The target was an M67 family peptidase from an Acidobacteriota bacterium, possibly one domain of it: MARIWCPVFWALSTFGIGNIMSYSSVESVKITRGVIAEILQHARQCAPNECCGLLVGRGEIIERVYRLSNIAEDPRRRYFADPRELFQYQKRMRARREKLLGIYHSHPQSAAVPSPTDIEQAFYPEAVYVIVSLGPRPQVRAYRIVGGEAKEMVYEIVDDAPPRCAGPSTELAK

The starting design was a 63-residue minibinder: MSLRDYLADDDDVRGFSVEDDDGNRMSFYASRDFDRRDSRSFRLEDEDGDSFTVRVYRSRRRR

The predicted pose of the binder on its target:
Amino acid sequence: MARIWCPVFWALSTFGIGNIMSYSSVESVKITRGVIAEILQHARQCAPNECCGLLVGRGEIIERVYRLSNIAEDPRRRYFADPRELFQYQKRMRARREKLLGIYHSHPQSAAVPSPTDIEQAFYPEAVYVIVSLGPRPQVRAYRIVGGEAKEMVYEIVDDAPPRCAGPSTELAK
Amino acid sequence: MSLRDYLADDDDVRGFSVEDDDGNRMSFYASRDFDRRDSRSFRLEDEDGDSFTVRVYRSRRRR
């Protein structure tokens, strides 16, 4: 029996600045090119084990990845996110005024479709659930999971900001 | 017993939460099918020296 335990549940319950039990539903999901590359790289590095992480941004664009490490005793069979990382990321998000916009995990050997377990374990109805599959043709697919139902979302890949080279905004970026 | 030792047999772990001293909490669950009273807490520090609590939830044992 496969005992791969890598569901990502998020229930955010906070007292403090920047904590939000609800935030805007993202009808048009935008993900930066750098984020797409980062989550694919993470999935490849962890295969055949599942990986997961947090997708954040200051507005509605998913522009940063916080990778989660698996500290389970047998990471080939189980997933347990590192609580020190989660605590640090929570502090960083508050300090940077970042919002949790989504959660990703990988299916190294199956399609980029939420399993029944993935659906049952989705606590954030407002979050974008991103699933990365590897196979011969890697796929990155996005879903909203509400009330036990997964609906695929269309997403748009946008350029990273700030650009690394010249442009009008270079003087404004420090 | 350390958190790592406790997790060494994680067949029945259903989730965990992290909480700081100000009450900010994140929860990470594998299943909704667990008893919140069947849990164990561990006190940890991060790299900044800030303390926080990890609570690990396990499945309900059957008779």

The site centred on a target helix and the loop before it. The binder laid Leu7 and Val13 against target Phe80, while its strand residues Phe16, Val18, Phe52 and Val54 covered a hydrophobic stretch that included target Pro83, Leu86 and Phe87. Around this patch, binder aspartates formed salt bridges with target Arg78, Lys91 and Arg94. All structures and binding effects described here were computed, not measured.

With the starting design as the baseline, D20L, S27I and F52Y together were predicted to diminish binding greatly. Binder Asp20 had paired with target Arg94, Ser27 had grazed target Phe9, and Phe52 had rested on target Pro83, Arg84 and Phe87. The mutant could not be placed reliably, so the lost charge and the added hydroxyl were only possible causes.

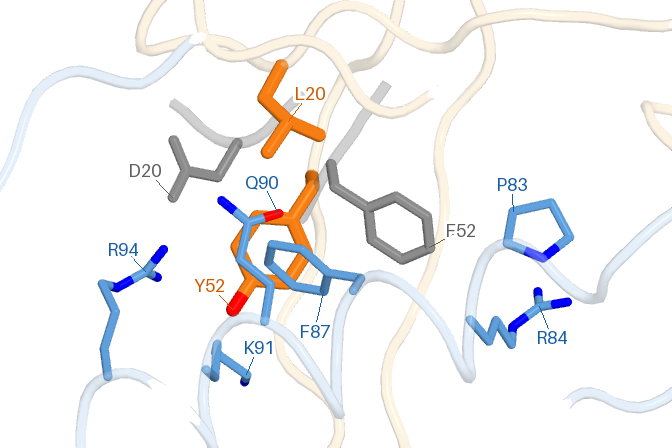
F52Y and D20L overlaid on the baseline pose, with old side chains in gray, new ones in orange, and target residues including Phe87 and Arg94 in blue. Dashes in these pictures mark polar contacts in a single prediction; some don't hold up in repeat predictions, and the text doesn't count them.

Pairing L7F with F52Y was also predicted to diminish binding sharply. The first change enlarged the binder's helix contact with target Phe80, and again no dependable pose emerged. The recurrence of F52Y suggested that a hydroxyl was unwelcome beside target Pro83 and Phe87, although neither mutant isolated it.

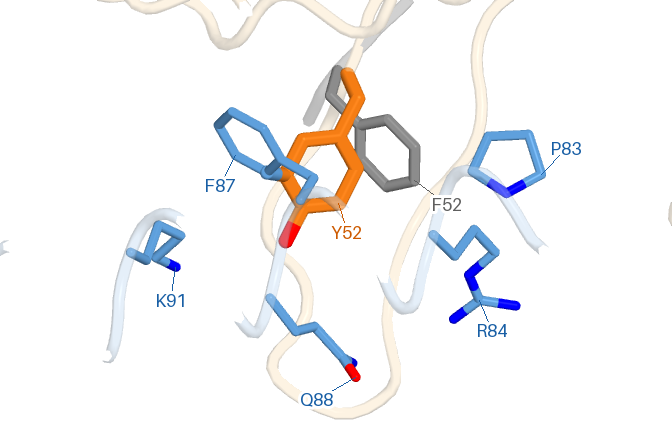
F52Y beside target Pro83, Arg84 and Phe87.

L7A with L44V was predicted to diminish binding. Both changes shortened binder leucines, which had touched target Phe80 and Arg84 respectively. The smaller side chains may have fallen short of those partners, but the mutant's placement was too uncertain to tell.

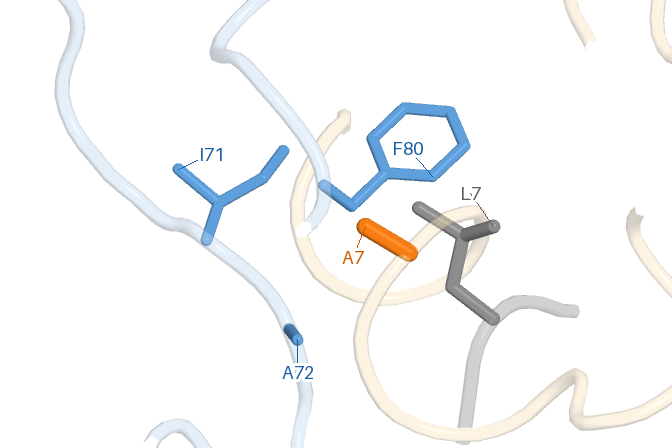
L7A overlaid on the baseline pose, near target Ile71, Ala72 and Phe80.

S27Y and A30M left predicted binding about the same. Binder Tyr27 found no lasting partner, and Met30 kept the hydrogen bond that Ala30 had made to target Gln121. That bond used the binder's backbone, so it plausibly depended little on the side chain. Neither change was kept.

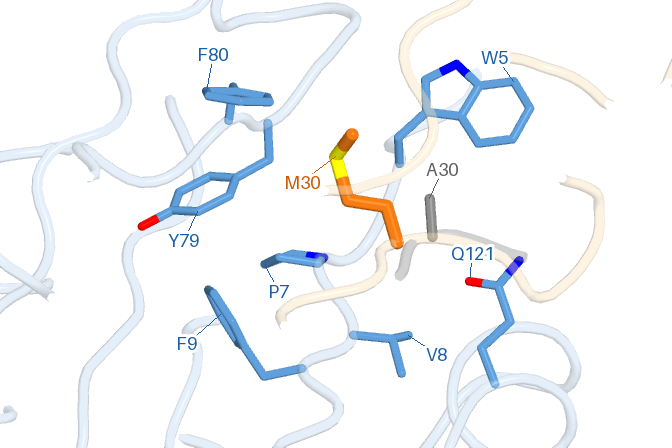
A30M with target Tyr79, Phe80 and Gln121 among the residues drawn.

A mutant carrying M26L and Y29F was predicted to bind much as the baseline did, and was set aside. Binder Leu26 lay against target Trp10 and Gln90 just as methionine had, consistent with one hydrophobic chain standing in for another. The binder's ring at position 29 traded target Phe123 for Phe9, exchanging one aromatic neighbour for another.

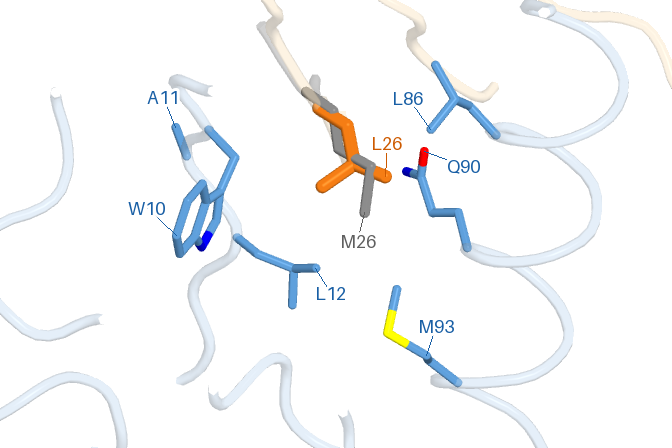
M26L near target Trp10, Leu86, Gln90 and Met93.

Combining V18T, E45L and D50A was predicted to diminish binding severely. Binder Val18 had touched target Pro83, Glu45 had made a backbone hydrogen bond to target Arg84, and Asp50 had leaned on target Phe87 while pairing with Lys91. No trustworthy pose remained. A polar threonine in the hydrophobic patch and the loss of a salt bridge were both reasonable suspects.

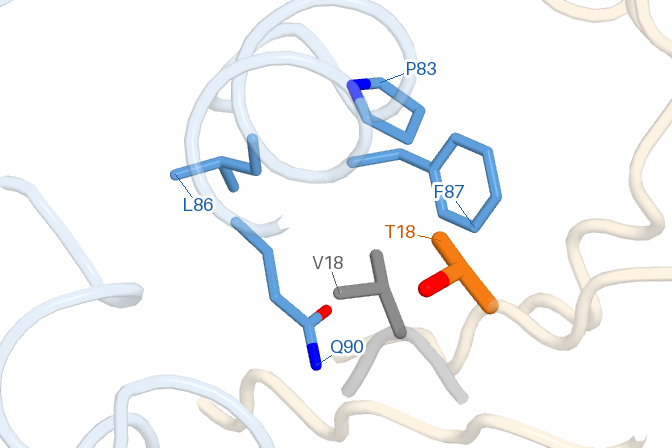
V18T beside target Pro83, Leu86 and Phe87.

D11Y, R32L and F52V were together predicted to diminish binding by a wide margin. They removed the binder charge that had paired with target Arg78, the arginine that had bonded to the backbone of target Ala122, and the ring that had covered target Pro83 and Phe87. With no clear placement for the mutant, these losses could not be weighed separately.

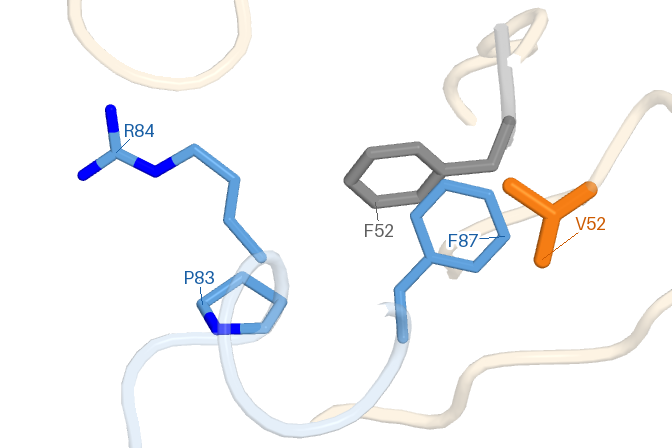
F52V with target Pro83, Arg84 and Phe87.

Predicted binding diminished steeply with D20G and F28K, and the mutant had no well-defined pose. Glycine gave up the salt bridge to target Arg94 and may have loosened the binder's first strand. Lysine put a charge where binder Phe28 had met target Val8, Tyr79 and Ala81, a largely nonpolar setting that probably offered it little compensation for lost water.

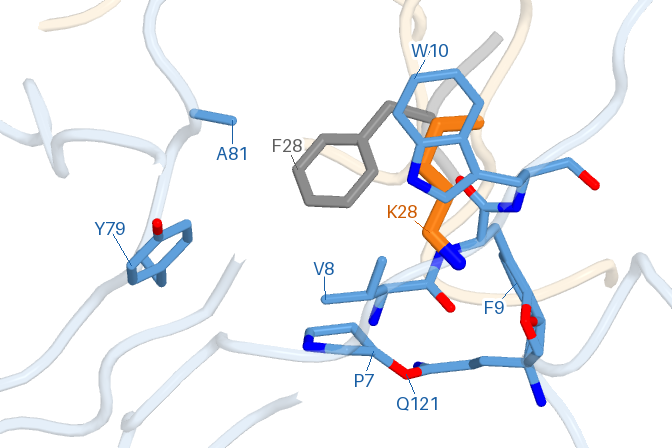
F28K overlaid on the baseline pose, near target Val8, Tyr79 and Ala81.

The mutant with F16Q, M26Y and D50F was predicted to have greatly diminished binding. Binder Phe16 had spanned target Phe80, Ala81, Pro83 and Leu86, so glutamine likely weakened the middle of the hydrophobic patch. However, binder Tyr26 also replaced a flexible chain with a rigid ring, and Phe50 could not form the salt bridge to target Lys91. No reliable pose was available to distinguish these explanations.

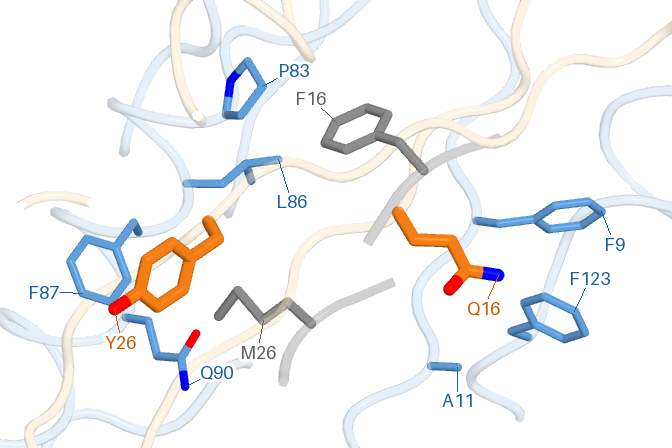
M26Y and F16Q overlaid on the baseline pose, with target Pro83, Leu86, Phe87 and Gln90.

D22Q, R32K and F52L were predicted to diminish binding, again leaving the placement unresolved. Binder Asp22 had made no consistent contact, and Lys32 preserved the charge of arginine, though not its hydrogen-bonding geometry. Losing the binder's aromatic ring beside target Phe87 was a plausible cause, in line with the earlier changes at position 52.

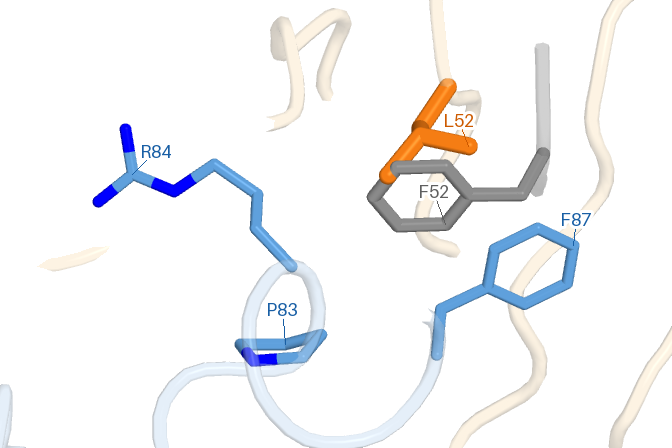
F52L beside target Pro83, Arg84 and Phe87.

L7F, F28M and E47L made little difference to predicted binding, although the binder shifted on the target. Binder Phe7 reached target Ile71 and Pro83 as well as Phe80, and Met28 left target Val8 and Tyr79 to sit on Ala81 and Leu86. Binder Val18 and Met26 picked up target Leu86 and Met93 respectively. On the other hand, binder Leu47 only brushed target Gln88, Asp46 lost its hydrogen bond to that residue, and Asp50 came off target Phe87. Gains and losses may have cancelled, and the starting design remained the baseline.

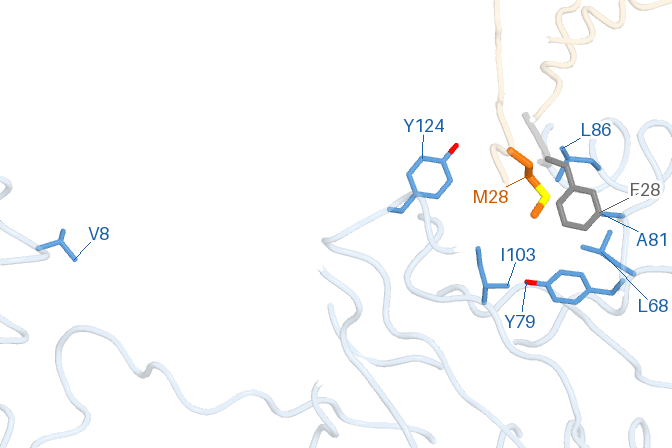
F28M among target Val8, Tyr79, Ala81 and Leu86.

V13L, F28L and E45R were predicted to boost binding greatly. The pose shifted, and binder Leu28 settled against target Leu86 and Ile103, where Phe28 had touched Val8, Tyr79 and Ala81. Binder Leu13 stayed on target Phe80, while Arg45 only skimmed target Arg84, without the earlier backbone bond. Elsewhere, binder Val18, Met26 and Ser27 gained contacts with target Leu86, Met93 and Phe123 respectively.

Leucine's branched, nonpolar shape may have suited the target's aliphatic side chains better than a flat ring, a charged lysine or a flexible methionine, which had not engaged target Ile103. Its share of the gain was not isolated, however. All three changes entered the new baseline.

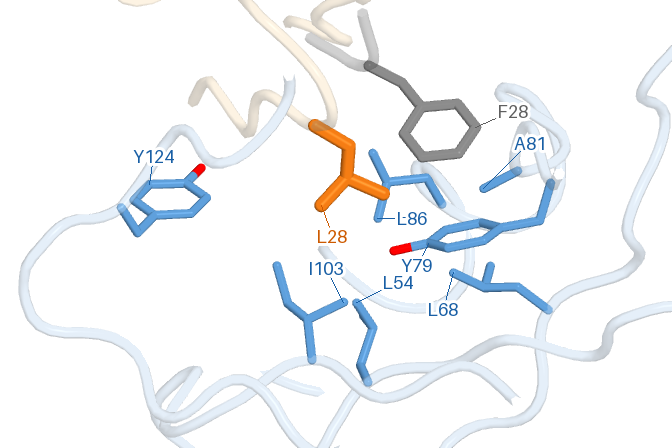
F28L among target Leu54, Tyr79, Leu86 and Ile103.

Against this baseline, D10T with N24K was predicted to diminish binding. Binder Asp10 had gripped the target loop through a hydrogen bond to the backbone of Glu73, plus a backbone hydrogen bond and a salt bridge with Arg78. Thr10 retained only a faint touch on that arginine. Binder Lys24 kept the contacts of Asn24 with target Gln90 and Arg94, so the lost aspartate seemed the likelier cause, though a lysine near an arginine could also have cost something.

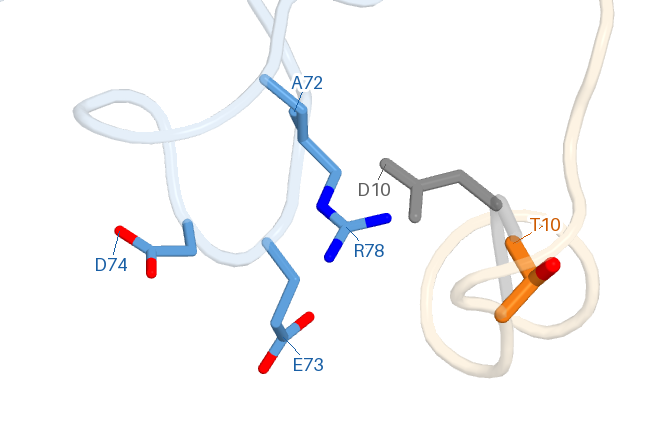
D10T beside target Glu73 and Arg78.

Binding was likewise predicted to diminish with S31N and L44R. Binder Leu44 had rested against target Arg84, and arginine in its place brought two positive charges together, which probably repelled. Binder residue 31 was marginal both before and after, moving from the edge of target Glu120 to the edges of Phe123 and Pro125.

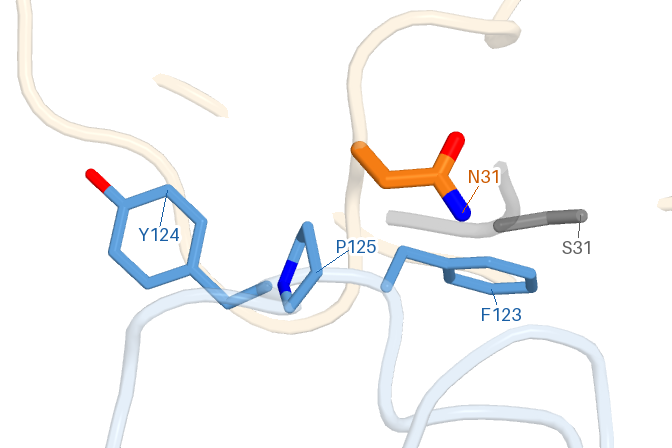
S31N near target Phe123, Tyr124 and Pro125, with the baseline binder overlaid on the mutant's pose.

Y29F together with R32P was predicted to boost binding. Binder Tyr29 had touched target Tyr79, Phe80, Ala81 and Gln121, of which Phe29 kept Tyr79 and Gln121. Binder Arg32 had only grazed target Gly147 and Gly148, Pro32 had no regular partner, and Ser27 lost its contact with target Phe123. These contacts did not explain the gain. Proline may have stiffened the binder loop, or shedding the hydroxyl may have helped in this pose, although the earlier mutant containing Y29F had been neutral. Both changes were carried into the baseline.

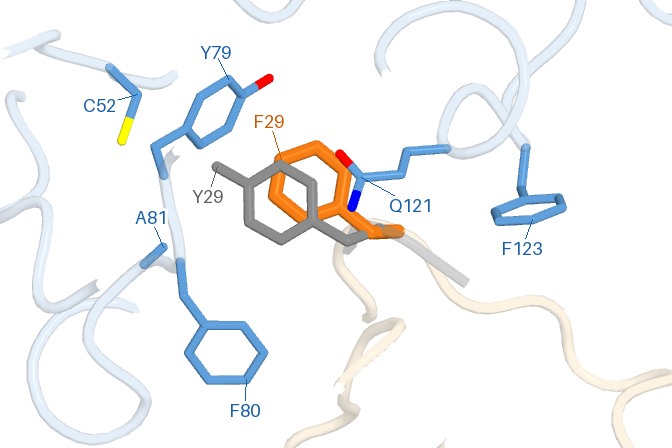
Y29F with target Tyr79, Phe80, Ala81 and Gln121.

F29Y, L44F and F52M were predicted to diminish binding sharply. Each changed binder residue kept its target partners: Tyr79 and Gln121 for position 29, Arg84 for position 44, and Arg84 and Phe87 for position 52. Target Phe123 merely passed from binder Phe34 to Pro32. The contacts thus gave little account of so large a drop. The restored hydroxyl or a poorer fit around target Arg84 could have contributed.

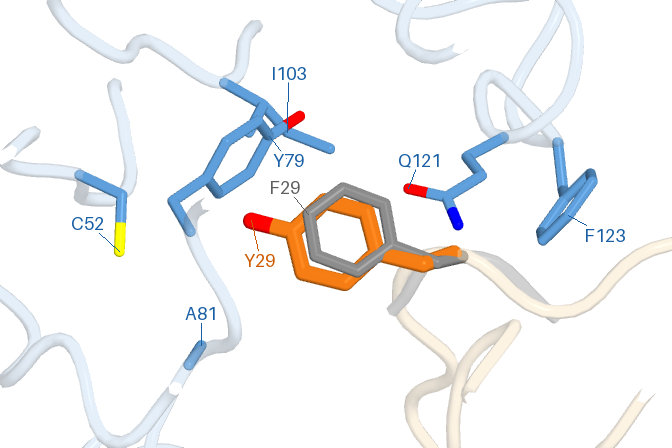
F29Y near target Tyr79, Ile103 and Gln121.

With S31G and V54A, binding was predicted to diminish. Binder Ser31 had by now been resting on target Phe123, whereas glycine only skirted the target stretch from Glu120 to Phe123. Binder Ala54 scarcely reached target Pro83, which valine had covered. A new salt bridge from binder Arg14 to target Glu120 and renewed contact between binder Ser27 and target Phe123 apparently did not make up for the thinner packing or a more flexible loop.

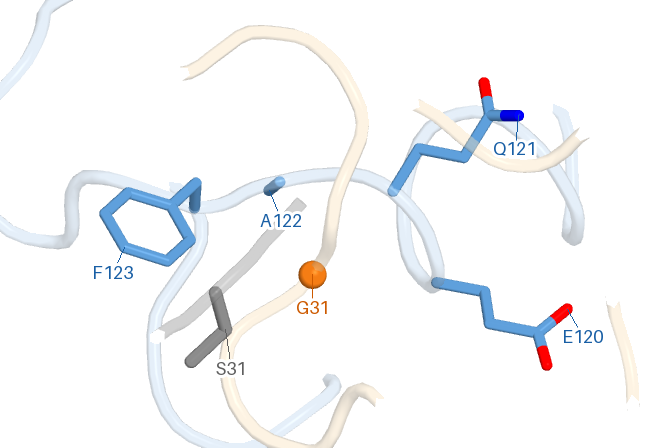
S31G near target Glu120, Gln121, Ala122 and Phe123, with the baseline binder overlaid on the mutant's pose.

The best design overall carried V13L, F28L, Y29F, R32P and E45R, had a confidently modelled interface, and was predicted to bind far better than the starting design: MSLRDYLADDDDLRGFSVEDDDGNRMSLFASPDFDRRDSRSFRLRDEDGDSFTVRVYRSRRRR

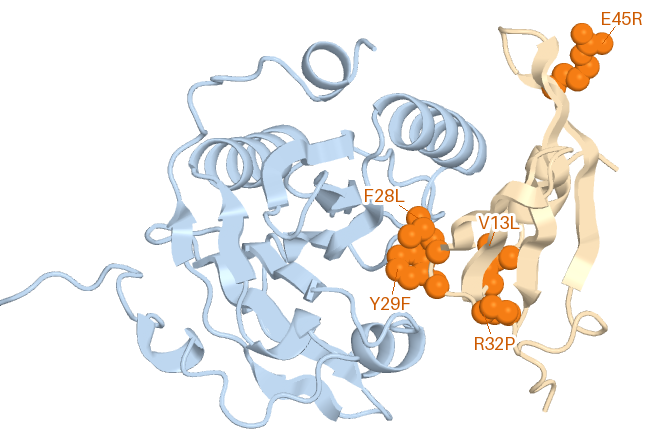
The whole final complex, with the target in pale blue, the binder in pale orange, and side chains that differ from the start as orange spheres.

Taken together, the predictions favored a binder that covered the target's Phe80, Pro83, Leu86 and Phe87 with a continuous nonpolar face. Binder Leu7 and Leu13 served target Phe80, while aromatic Phe16 and Phe52, helped by Val18 and Val54, covered the target helix. In the preferred pose, aliphatic Leu28 of the binder reached target Leu86 and Ile103, Met26 reached target Met93, and Phe29 met target Tyr79 and Gln121. At the rim, the predictions favored acidic binder residues opposite the target's basic ones, with Asp10 facing Arg78 and with Asp46, Asp48 and Asp50 facing Lys91. Beside target Arg84, they favored keeping the binder's uncharged Leu44.

Because changes always came in groups, the cautions were inferences. Every mutant that replaced binder Phe52 or Leu44 was predicted to bind less well. The predictions also disfavored polar or charged side chains at binder positions 16, 18 and 28, alanine at positions 7 and 54, and removal of the aspartates at positions 10, 20 and 50. What they rewarded were combinations that included modest hydrophobic reshaping around binder positions 28 and 29 while leaving Phe16, Phe52 and the acidic rim in place.